# Designing a minibinder against YdeB

How can a small protein hold a surface that mixes exposed strand backbone and greasy side chains with many positively charged lysines and arginines? This is the problem posed by a site on YdeB, a transcription factor from Neobacillus mesonae.

Target sequence: MFQVGDYVVYPMQGAGVVEAIEEKEVLGEKRNYYVIKIPSSKMRVMIPVGKERKARIRLVSDRPTLEKVLNIFQHGQTDTTLSMKERYKINSDKLRTGNFKDGAEVVRDLMRINHNKALNQSEKQMLESARKLFVGELGLIKGISEKQATEWLKNKVV

Starting minibinder, 64 residues: GVRIYVFNPNDPSLKPITDETPFSDNVKIILRKYDDDDDDVIFAIEIKDDDDSDDEYNVIIDIV

Computed backbone of the complex, before any changes:
């Protein structure tokens, strides 16, 4: 259960903050909703209290988790034997999990591949989306701007 | 299931969102699904606002 002020991540949508917990009547039914401000989307998203798991909303990752994920950028291997179609499917599935580690692997792998050979348009769009989600959460964990997190990421992918 | 609605704070009428929903003359709301499995639908909501206004959009994701 989240509290007002918690930083949360909604998969594929972005990182945000719980601004309020409000009772709302929707189609004749009263329920309590989290009101989540997601700045990147100009939205307040309202999710029923108790449905966090079904919506796959999570708290922003803690610092120990970040340290494990950063090791991924330095020591993990990228599978270069996949076809573009296989790679797109695997990376799409990873992003769908909403997991910070899985998102980091997508960013790492696509950045490494793009360094050697330009990605196709679909993967370029996927990398931009994944990178923005990743640096958004990274910035919240470290207490830095998205710009600073982006610069930090450039120095960490090996 | 999941039902997704959008509303304007000045007009609390709930408007259902589907794949691409005209919200006003200058605003479209796009639902992007990332999963072919109906049981595990993951989606993102994208707002295209031609006016680039400061308007905020309120979205209710009603999970049953």
């Amino acid at each position: 259960m989240f509290q007002v002020g918690d930083y949360v991540v909604y998969p594929m949508q972005g990182a945000g903050v719980v601004e309020a917990i409000e009772e709302k009547e929707v189609l004749g039914e009263k329920r309590n909703y989290y009101v989540i401000k997601i700045p990147s989307s100009k939205m307040r998203v309202m999710i029923p209290v108790g449905k966090e798991r079904k919506a796959r909303i999570r708290l922003v990752s803690d610092r120990p988790t970040l340290e494990k994920v950063l090791n991924i950028f330095q020591h993990g291997q990228t599978d270069t034997t996949l076809s573009m179609k296989e790679r797109y499917k695997i990376n799409s599935d990873k992003l769908r999990t909403g997991n910070f580690k899985d998102g980091a692997e997508v960013v790492r792998d696509l950045m490494r591949i793009n360094h050697n050979k330009a990605l196709n348009q679909s993967e370029k769009q996927m990398l931009e989306s994944a990178r923005k989600l990743f640096v958004g959460e990274l910035g919240l964990i470290k207490g830095i701007s998205e710009k600073q997190a982006t610069e930090w990421l450039k120095n960490k992918v090996v | 299931g999941v039902r997704i609605y959008v509303f304007n704070p000045n007009d609390p009428s709930l408007k259902p969102i589907t794949d691409e929903t005209p919200f006003s003359d200058n605003v479209k709301i796009i639902l992007r699904k990332y999963d072919d499995d109906d049981d595990d639908v993951i989606f993102a909501i994208e707002i295209k606002d031609d006016d680039d206004s400061d308007d905020e959009y309120n979205v209710i994701i009603d999970i049953v």

The binder's fifth strand pairs with a target strand, while its fourth strand and acidic loops reach the surrounding surface. All structures and binding outcomes here are computed predictions, so experiments might show something else.

Each step alters the reference, meaning the best design so far, and is compared with it. Residues belong to the binder unless marked as the target's.

## Step 1

Q: Predict the consequence of D11N, F43E and D55E for target engagement.

A: Probably much weaker engagement, with no reliable bound arrangement, so none is kept. Phe43, in the fourth strand, rests against target Tyr10 in the reference, whereas loop residues Asp11 and Asp55 make little or no contact. Replacing an aromatic ring with a carboxylate is a plausible cause, though it is not tested alone.

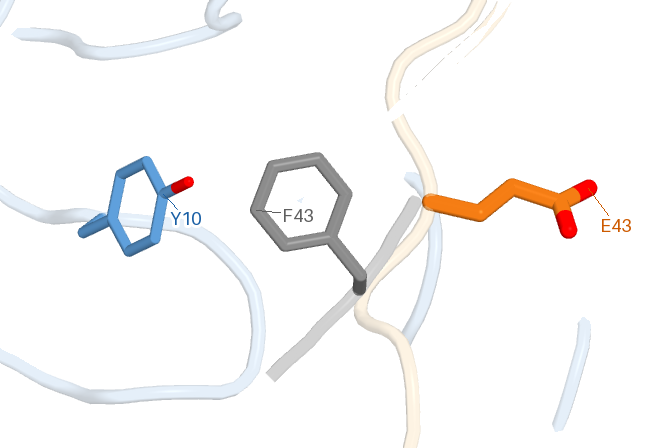
F43E beside target Tyr10, with the old side chain gray, the new one orange and the target blue. Each close-up shows one of several predicted models, with close polar atoms joined by dashes; some don't hold up in repeat predictions, and the text doesn't count them.

## Step 2

Q: What's D55E alone likely to do to binding?

A: Likely nothing, so the reference stays. Either acid only grazes target Lys42, and a new salt bridge from Asp38 to target Arg56 brings no evident benefit. The previous loss therefore probably comes from F43E or D11N.

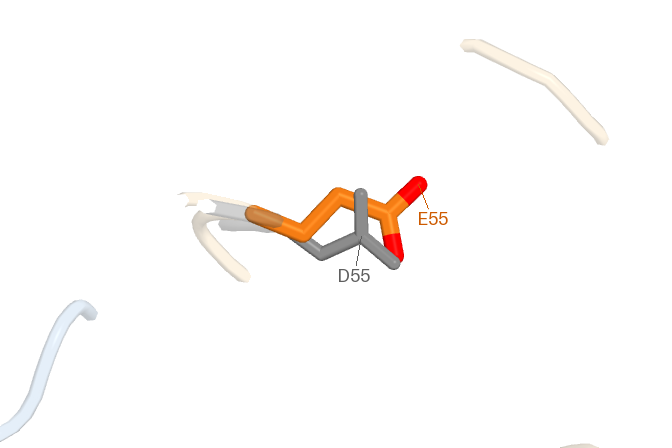
D55E, with no target residue close enough to be drawn.

## Step 3

Q: If the N8S, E56I variant were made, would it lose grip on the target?

A: No, its grip is predicted to tighten, and both substitutions enter the reference. Loop residue Glu56 forms salt bridges with target Lys37 and Arg44; isoleucine instead lies against target Lys42, Met43 and Arg44. Lysine and arginine have long hydrocarbon stems, so a nonpolar neighbour may suit even this basic patch. Val41 also gains backbone pairing with target Lys54. Position 8 makes no lasting contact, but an indirect contribution remains possible.

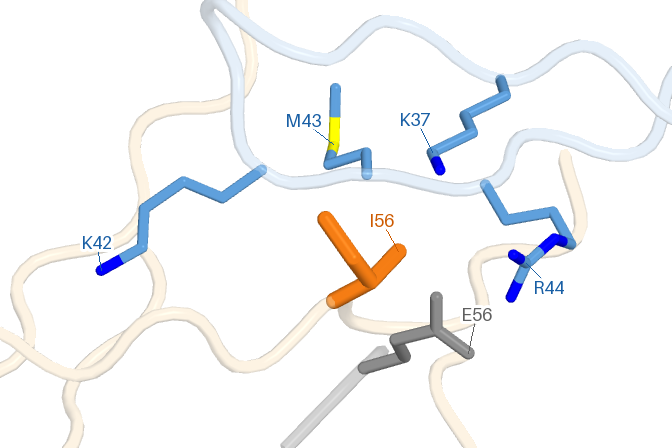
E56I with target Lys37, Lys42, Met43 and Arg44.

## Step 4

Q: Is complex formation with the target favoured or disfavoured by F43E with I61V?

A: Strongly disfavoured in the prediction; neither is kept. Glu43 reaches target Met12 and forms a salt bridge with target Arg96, but loses the backbone hydrogen bond to target Gln13. In the fifth strand, the shorter Val61 keeps its backbone pairing with target Met46 yet no longer reaches target Tyr10 or Val45. Either loss could outweigh the new charge pair.

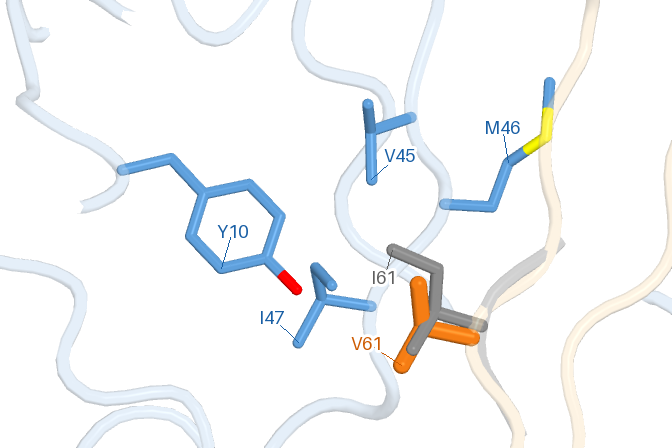
I61V with target Tyr10, Val45, Met46 and Ile47.

## Step 5

Q: Predict the consequence of F43L for target engagement.

A: Probably stronger engagement, and Leu43 joins the reference. It makes the same backbone hydrogen bond to target Gln13 as phenylalanine. The gains are next door, where Ile42 meets target Arg96 and Ala44 meets target Met12. A smaller side chain that is still hydrophobic may let the fourth strand settle more closely.

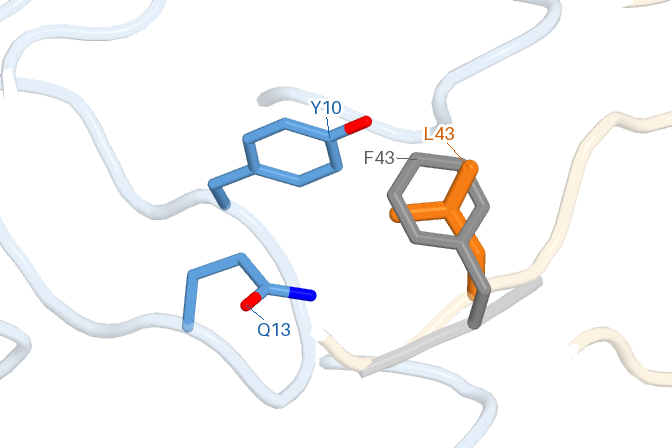
F43L with target Tyr10 and Gln13.

## Step 6

Q: What's I42V likely to do to binding?

A: Likely nothing, and Ile42 stays. Both branched side chains lean from the fourth strand onto target Arg56 and Arg96, suggesting that isoleucine's extra carbon adds little here.

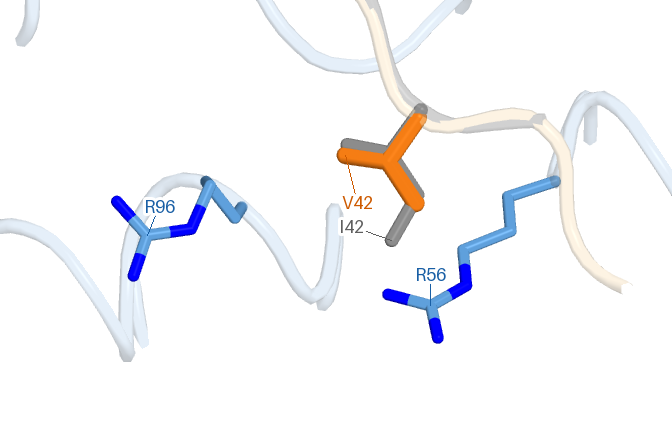
I42V with target Arg56 and Arg96.

## Step 7

Q: If the Y34T variant were made, would it lose grip on the target?

A: Yes, its modelled grip loosens, so Tyr34 stays. From the third strand, tyrosine spans target Met12 and Arg96, while threonine reaches only the arginine. Asp36 and Asp38 also lose their salt bridges to target Arg56. The large ring may both cover the methionine and help position the acidic loop.

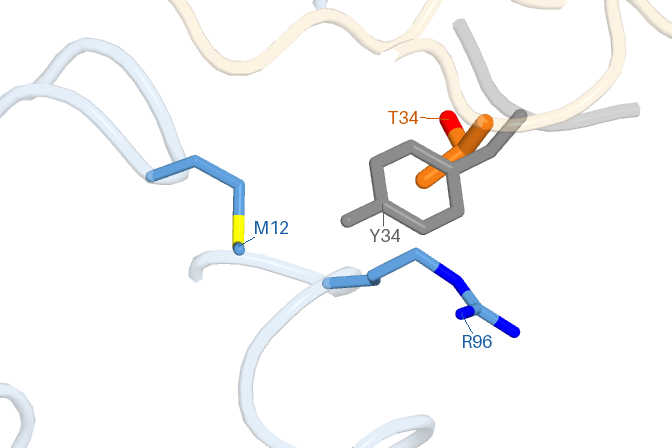
Y34T with target Met12 and Arg96.

## Step 8

Q: Is complex formation favoured or disfavoured by V41P, I56E and N58E together?

A: Predicted to be heavily disfavoured, leaving the reference unchanged. Proline has no amide hydrogen to donate, and position 41 loses its backbone pairing with target Lys54. Glu56 restores salt bridges to target Lys37 and Arg44, while position 58 trades a hydrogen bond to target Arg44 for a salt bridge to target Lys24. The added charge pairs evidently do not compensate, although no single substitution can be blamed.

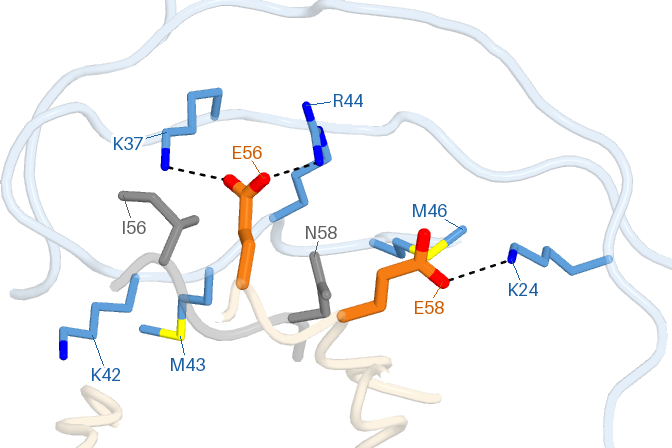
I56E and N58E with target Lys24, Lys37, Lys42, Met43, Arg44 and Met46.

## Step 9

Q: Predict the consequence of D40T for target engagement.

A: Probably much weaker engagement, so Asp40 stays. Threonine replaces this loop residue's salt bridge to target Arg56 with a hydrogen bond and touches target Arg53 and Lys54. Farther away, Tyr34 leaves target Met12 and Arg96, and Lys33 approaches the like charge of that arginine. This wider rearrangement may matter more than the missing acid.

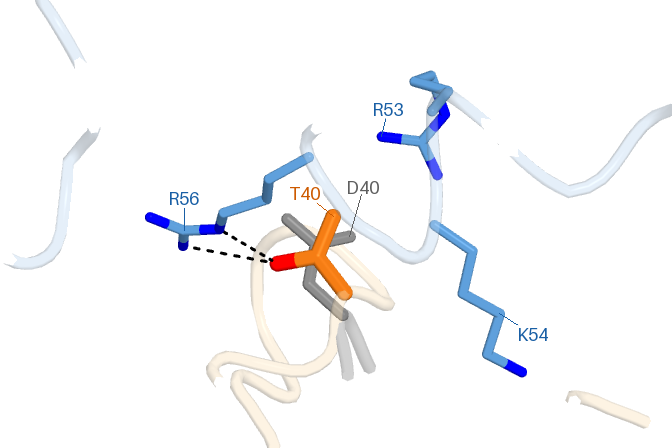
D40T with target Arg53, Lys54 and Arg56.

## Step 10

Q: What are R3Q, Y34I and I63D together likely to do to binding?

A: Likely diminish it greatly; no dependable complex emerges, and none is kept. In the reference, Arg3 touches target Leu27, Tyr34 covers target Met12 and Arg96, and Ile63 sits against target Lys51 and Ala55. Removing the ring and putting a charge at a nonpolar contact could both hurt, but the effects cannot be separated.

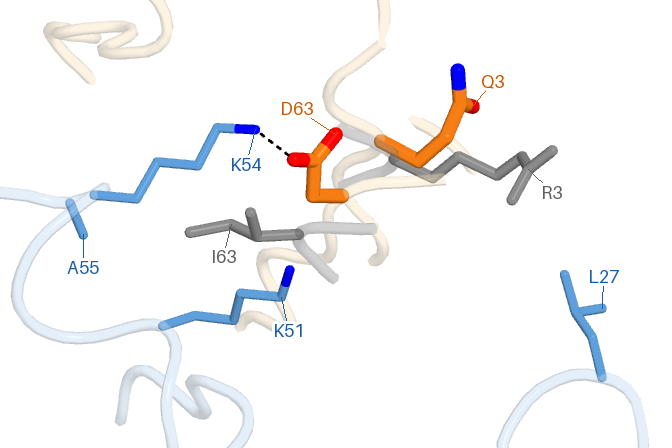
I63D and R3Q with target Leu27, Lys51, Lys54 and Ala55.

## Step 11

Q: If the P22E, A44K, D55E variant were made, would it lose grip on the target?

A: No, its grip is expected to tighten, and all three enter the reference. In the fourth strand, Lys44 keeps alanine's contact with target Met12 and adds a hydrogen bond to target Ser129, as suits a long stem with a polar tip. Asp40 gains a salt bridge to target Arg53. Position 22 has no lasting contact and position 55 still only brushes target Lys42, so A44K is the likeliest contributor, though unproven.

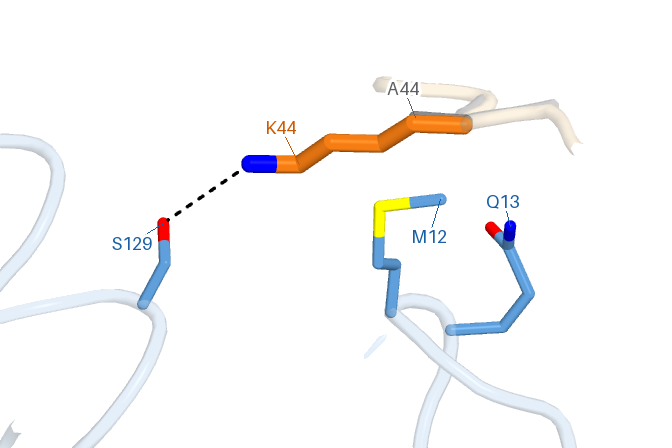
A44K with target Met12, Gln13 and Ser129.

## Step 12

Q: Is complex formation favoured or disfavoured by D40I with L43D?

A: Strongly disfavoured, as computed, and the reference stands. Position 40 gives up its salt bridges to target Arg53 and Arg56 and takes over Val41's backbone pairing with target Lys54. Asp43 pairs with target Arg96 but loses the backbone hydrogen bond to target Gln13, the same exchange that glutamate makes in step 4.

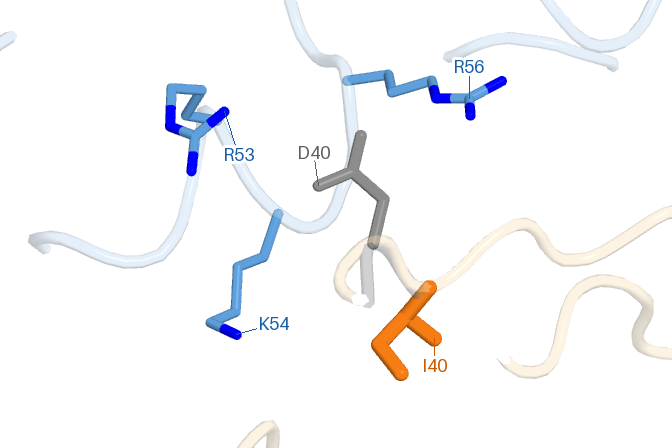
D40I with target Arg53, Lys54 and Arg56.

## Step 13

Q: Predict the consequence of L14F, Y34P and L43H for target engagement.

A: Probably far weaker engagement, and none is carried forward. Pro34 loses target Met12 and scarcely reaches target Arg96; proline also tends to disrupt strands. His43 retains the backbone bond to target Gln13 but is more polar than leucine, and position 14 loses only a glancing contact with target Val26. Step 7 makes the missing tyrosine a reasonable suspect.

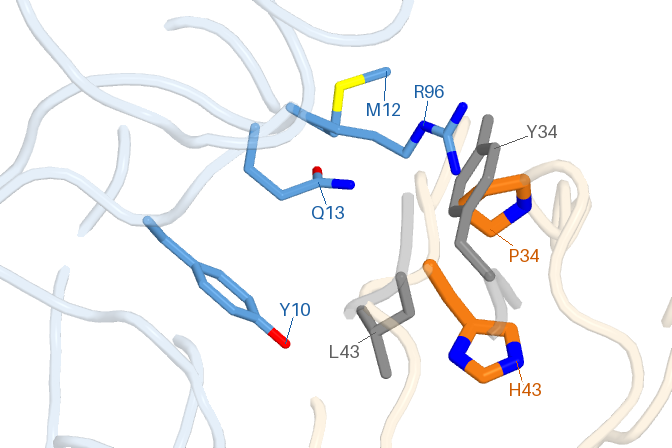
L43H and Y34P with target Tyr10, Met12, Gln13 and Arg96.

## Step 14

Q: What are Y5K and I61L likely to do to binding?

A: Likely diminish it sharply, so neither is kept. In the first strand, position 5 shifts from target Val26 to target Leu27. Leu61 keeps all of isoleucine's partners, although nearby Asn58 and Asp62 lose hydrogen bonds to target Arg44 and Tyr33, respectively. Altered branching or the lost ring may unsettle the fit, but the contacts do not fully explain so large a drop.

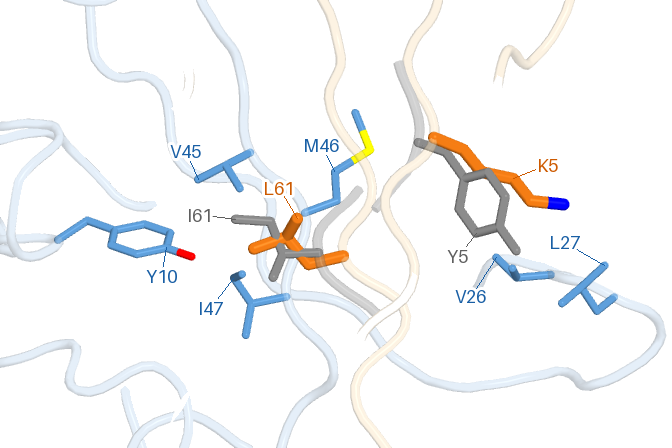
I61L and Y5K with target Tyr10, Val26, Leu27, Val45, Met46 and Ile47.

## Step 15

Q: If the I63Q variant were made, would it lose grip on the target?

A: Yes, its predicted grip loosens greatly, and Ile63 stays. At the end of the fifth strand, isoleucine nestles against target Lys51 and Ala55 while its backbone bonds to target Arg31. Glutamine contacts only target Lys54, and Asp40 and Val41 lose contacts too. A hydrophobic side chain seems to anchor this end of the interface.

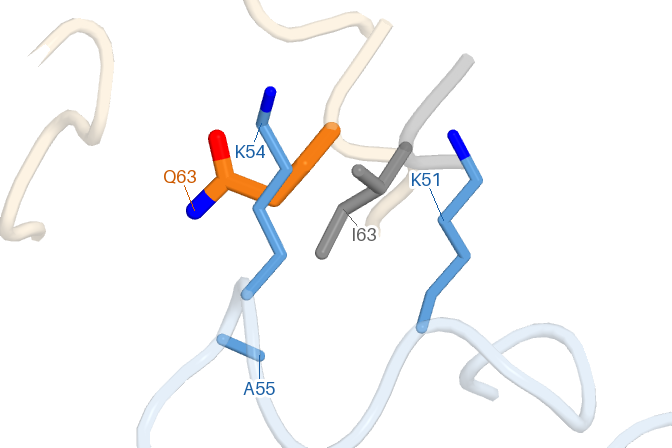
I63Q with target Lys51, Lys54 and Ala55.

## Step 16

Q: Is complex formation favoured or disfavoured by I45Y, S53D and I61M?

A: Predicted to be severely disfavoured, with no trustworthy placement of the binder, so the reference stands. There, Ile45 meets target Met43, Ser53 makes a backbone hydrogen bond to target Lys42, and Ile61 fits among target Tyr10, Val45 and Ile47. Bulky tyrosine and flexible methionine may fit poorly in place of strand-favouring isoleucines, but the cause is unresolved.

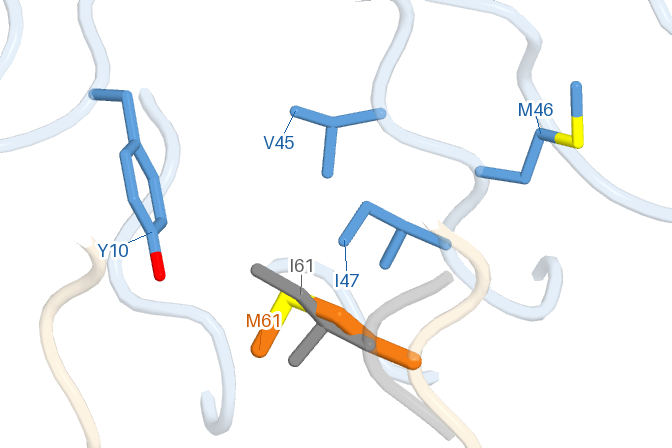
I61M with target Tyr10, Val45, Met46 and Ile47.

## Step 17

Q: Predict the consequence of I63W for target engagement.

A: Probably weaker engagement, so Ile63 remains. Tryptophan keeps target Lys51 and Ala55 and adds target Ile47, Pro48 and Lys54. However, the backbone bond to target Arg31 disappears, as do salt bridges from Asp38 and Asp40. The penalty is milder than glutamine's, suggesting that hydrophobicity helps while excess bulk disturbs the fit.

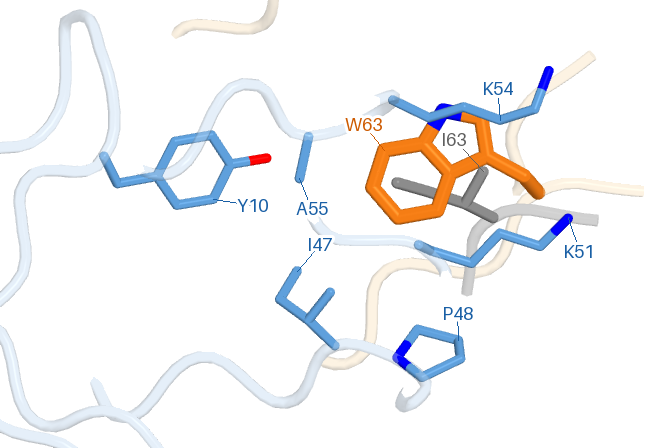
I63W with target Tyr10, Ile47, Pro48, Lys51, Lys54 and Ala55.

## Step 18

Q: What's D40I alone likely to do to binding?

A: Likely nothing, and the reference is retained. Isoleucine still rests on target Arg56, and Asp38 gains a backbone hydrogen bond to target Lys54, while the loop's salt bridges to target Arg53 and Arg56 vanish. Those bridges therefore appear replaceable. This points to L43D as the main liability in step 12 and suggests that charge loss alone does not explain step 9.

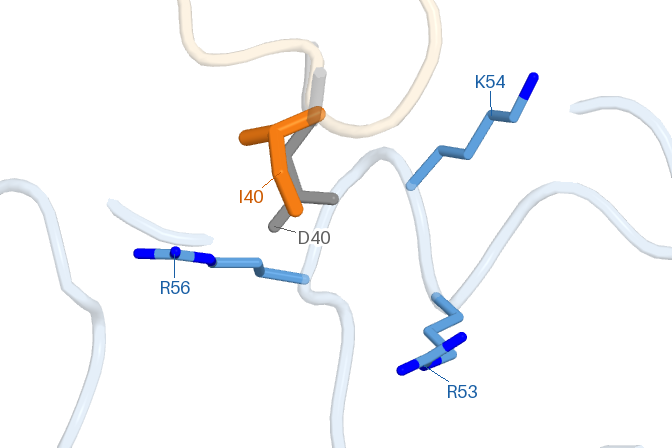
D40I beside target Arg53, Lys54 and Arg56.

## Step 19

Q: If the Y34Q, I60D variant were made, would it lose grip on the target?

A: Yes, its grip is predicted to loosen drastically, with no convincing bound structure, and neither is kept. In the reference, Tyr34 covers target Met12 and Arg96, while Ile60, in the fifth strand, lies against target Val26 and Met46. A carboxylate probably suits that nonpolar patch poorly, and losing the ring may add to the cost, but their shares are unknown.

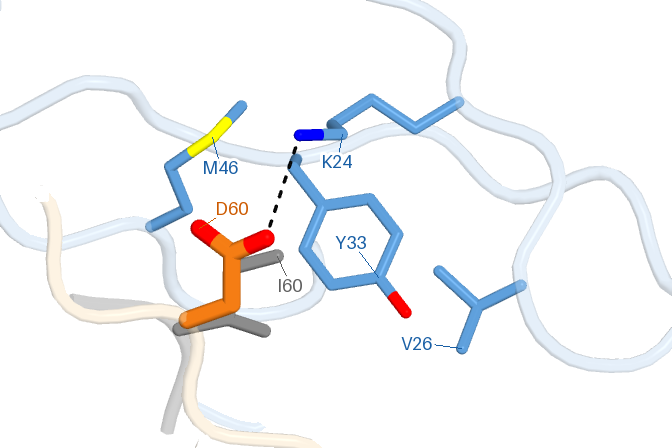
I60D with target Lys24, Val26, Tyr33 and Met46.

## The resulting design

The best design is the reference from step 11. It carries N8S, P22E, F43L, A44K, D55E and E56I, has a confidently modelled interface, and is predicted to bind far better than the start.

Final sequence: GVRIYVFSPNDPSLKPITDETEFSDNVKIILRKYDDDDDDVILKIEIKDDDDSDEIYNVIIDIV

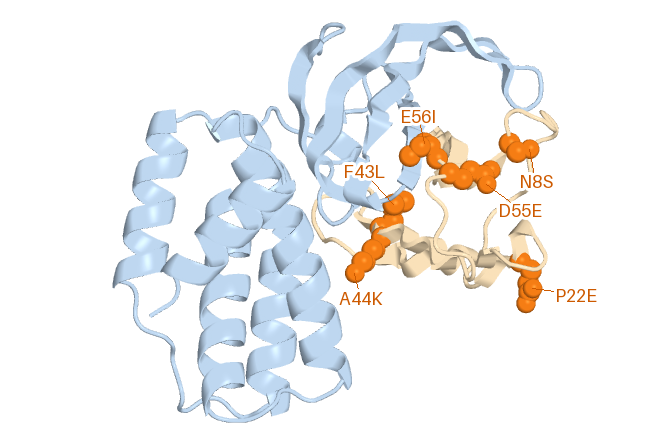
The final complex, with the target pale blue, the binder pale orange and side chains that differ from the start as orange spheres.

## What this target wants from a binder

The predictions favour a strand whose Tyr57, Val59 and Ile61 pair with the backbone of target Lys42, Arg44 and Met46. Isoleucine is preferred at 63, and apparently at 60 and 61, although replacements at those two positions are only tried alongside other substitutions.

Around this strand, they favour a large ring at 34, over target Met12 and Arg96, and leucine at 43, with its backbone bonded to target Gln13. Combined substitutions also support a nonpolar residue at 56, lysine at 44 reaching target Ser129, and a backbone at 41 that can pair with target Lys54. Position 42 accepts isoleucine or valine, and position 40 accepts aspartate or isoleucine.

They argue against acids at 43, threonine at 34 or 40, polar or oversized residues at 63 and, less certainly, an acid at 60 or proline at 34 or 41. Despite the site's positive charge, they favour preserving close nonpolar fit and backbone hydrogen bonds over adding salt bridges.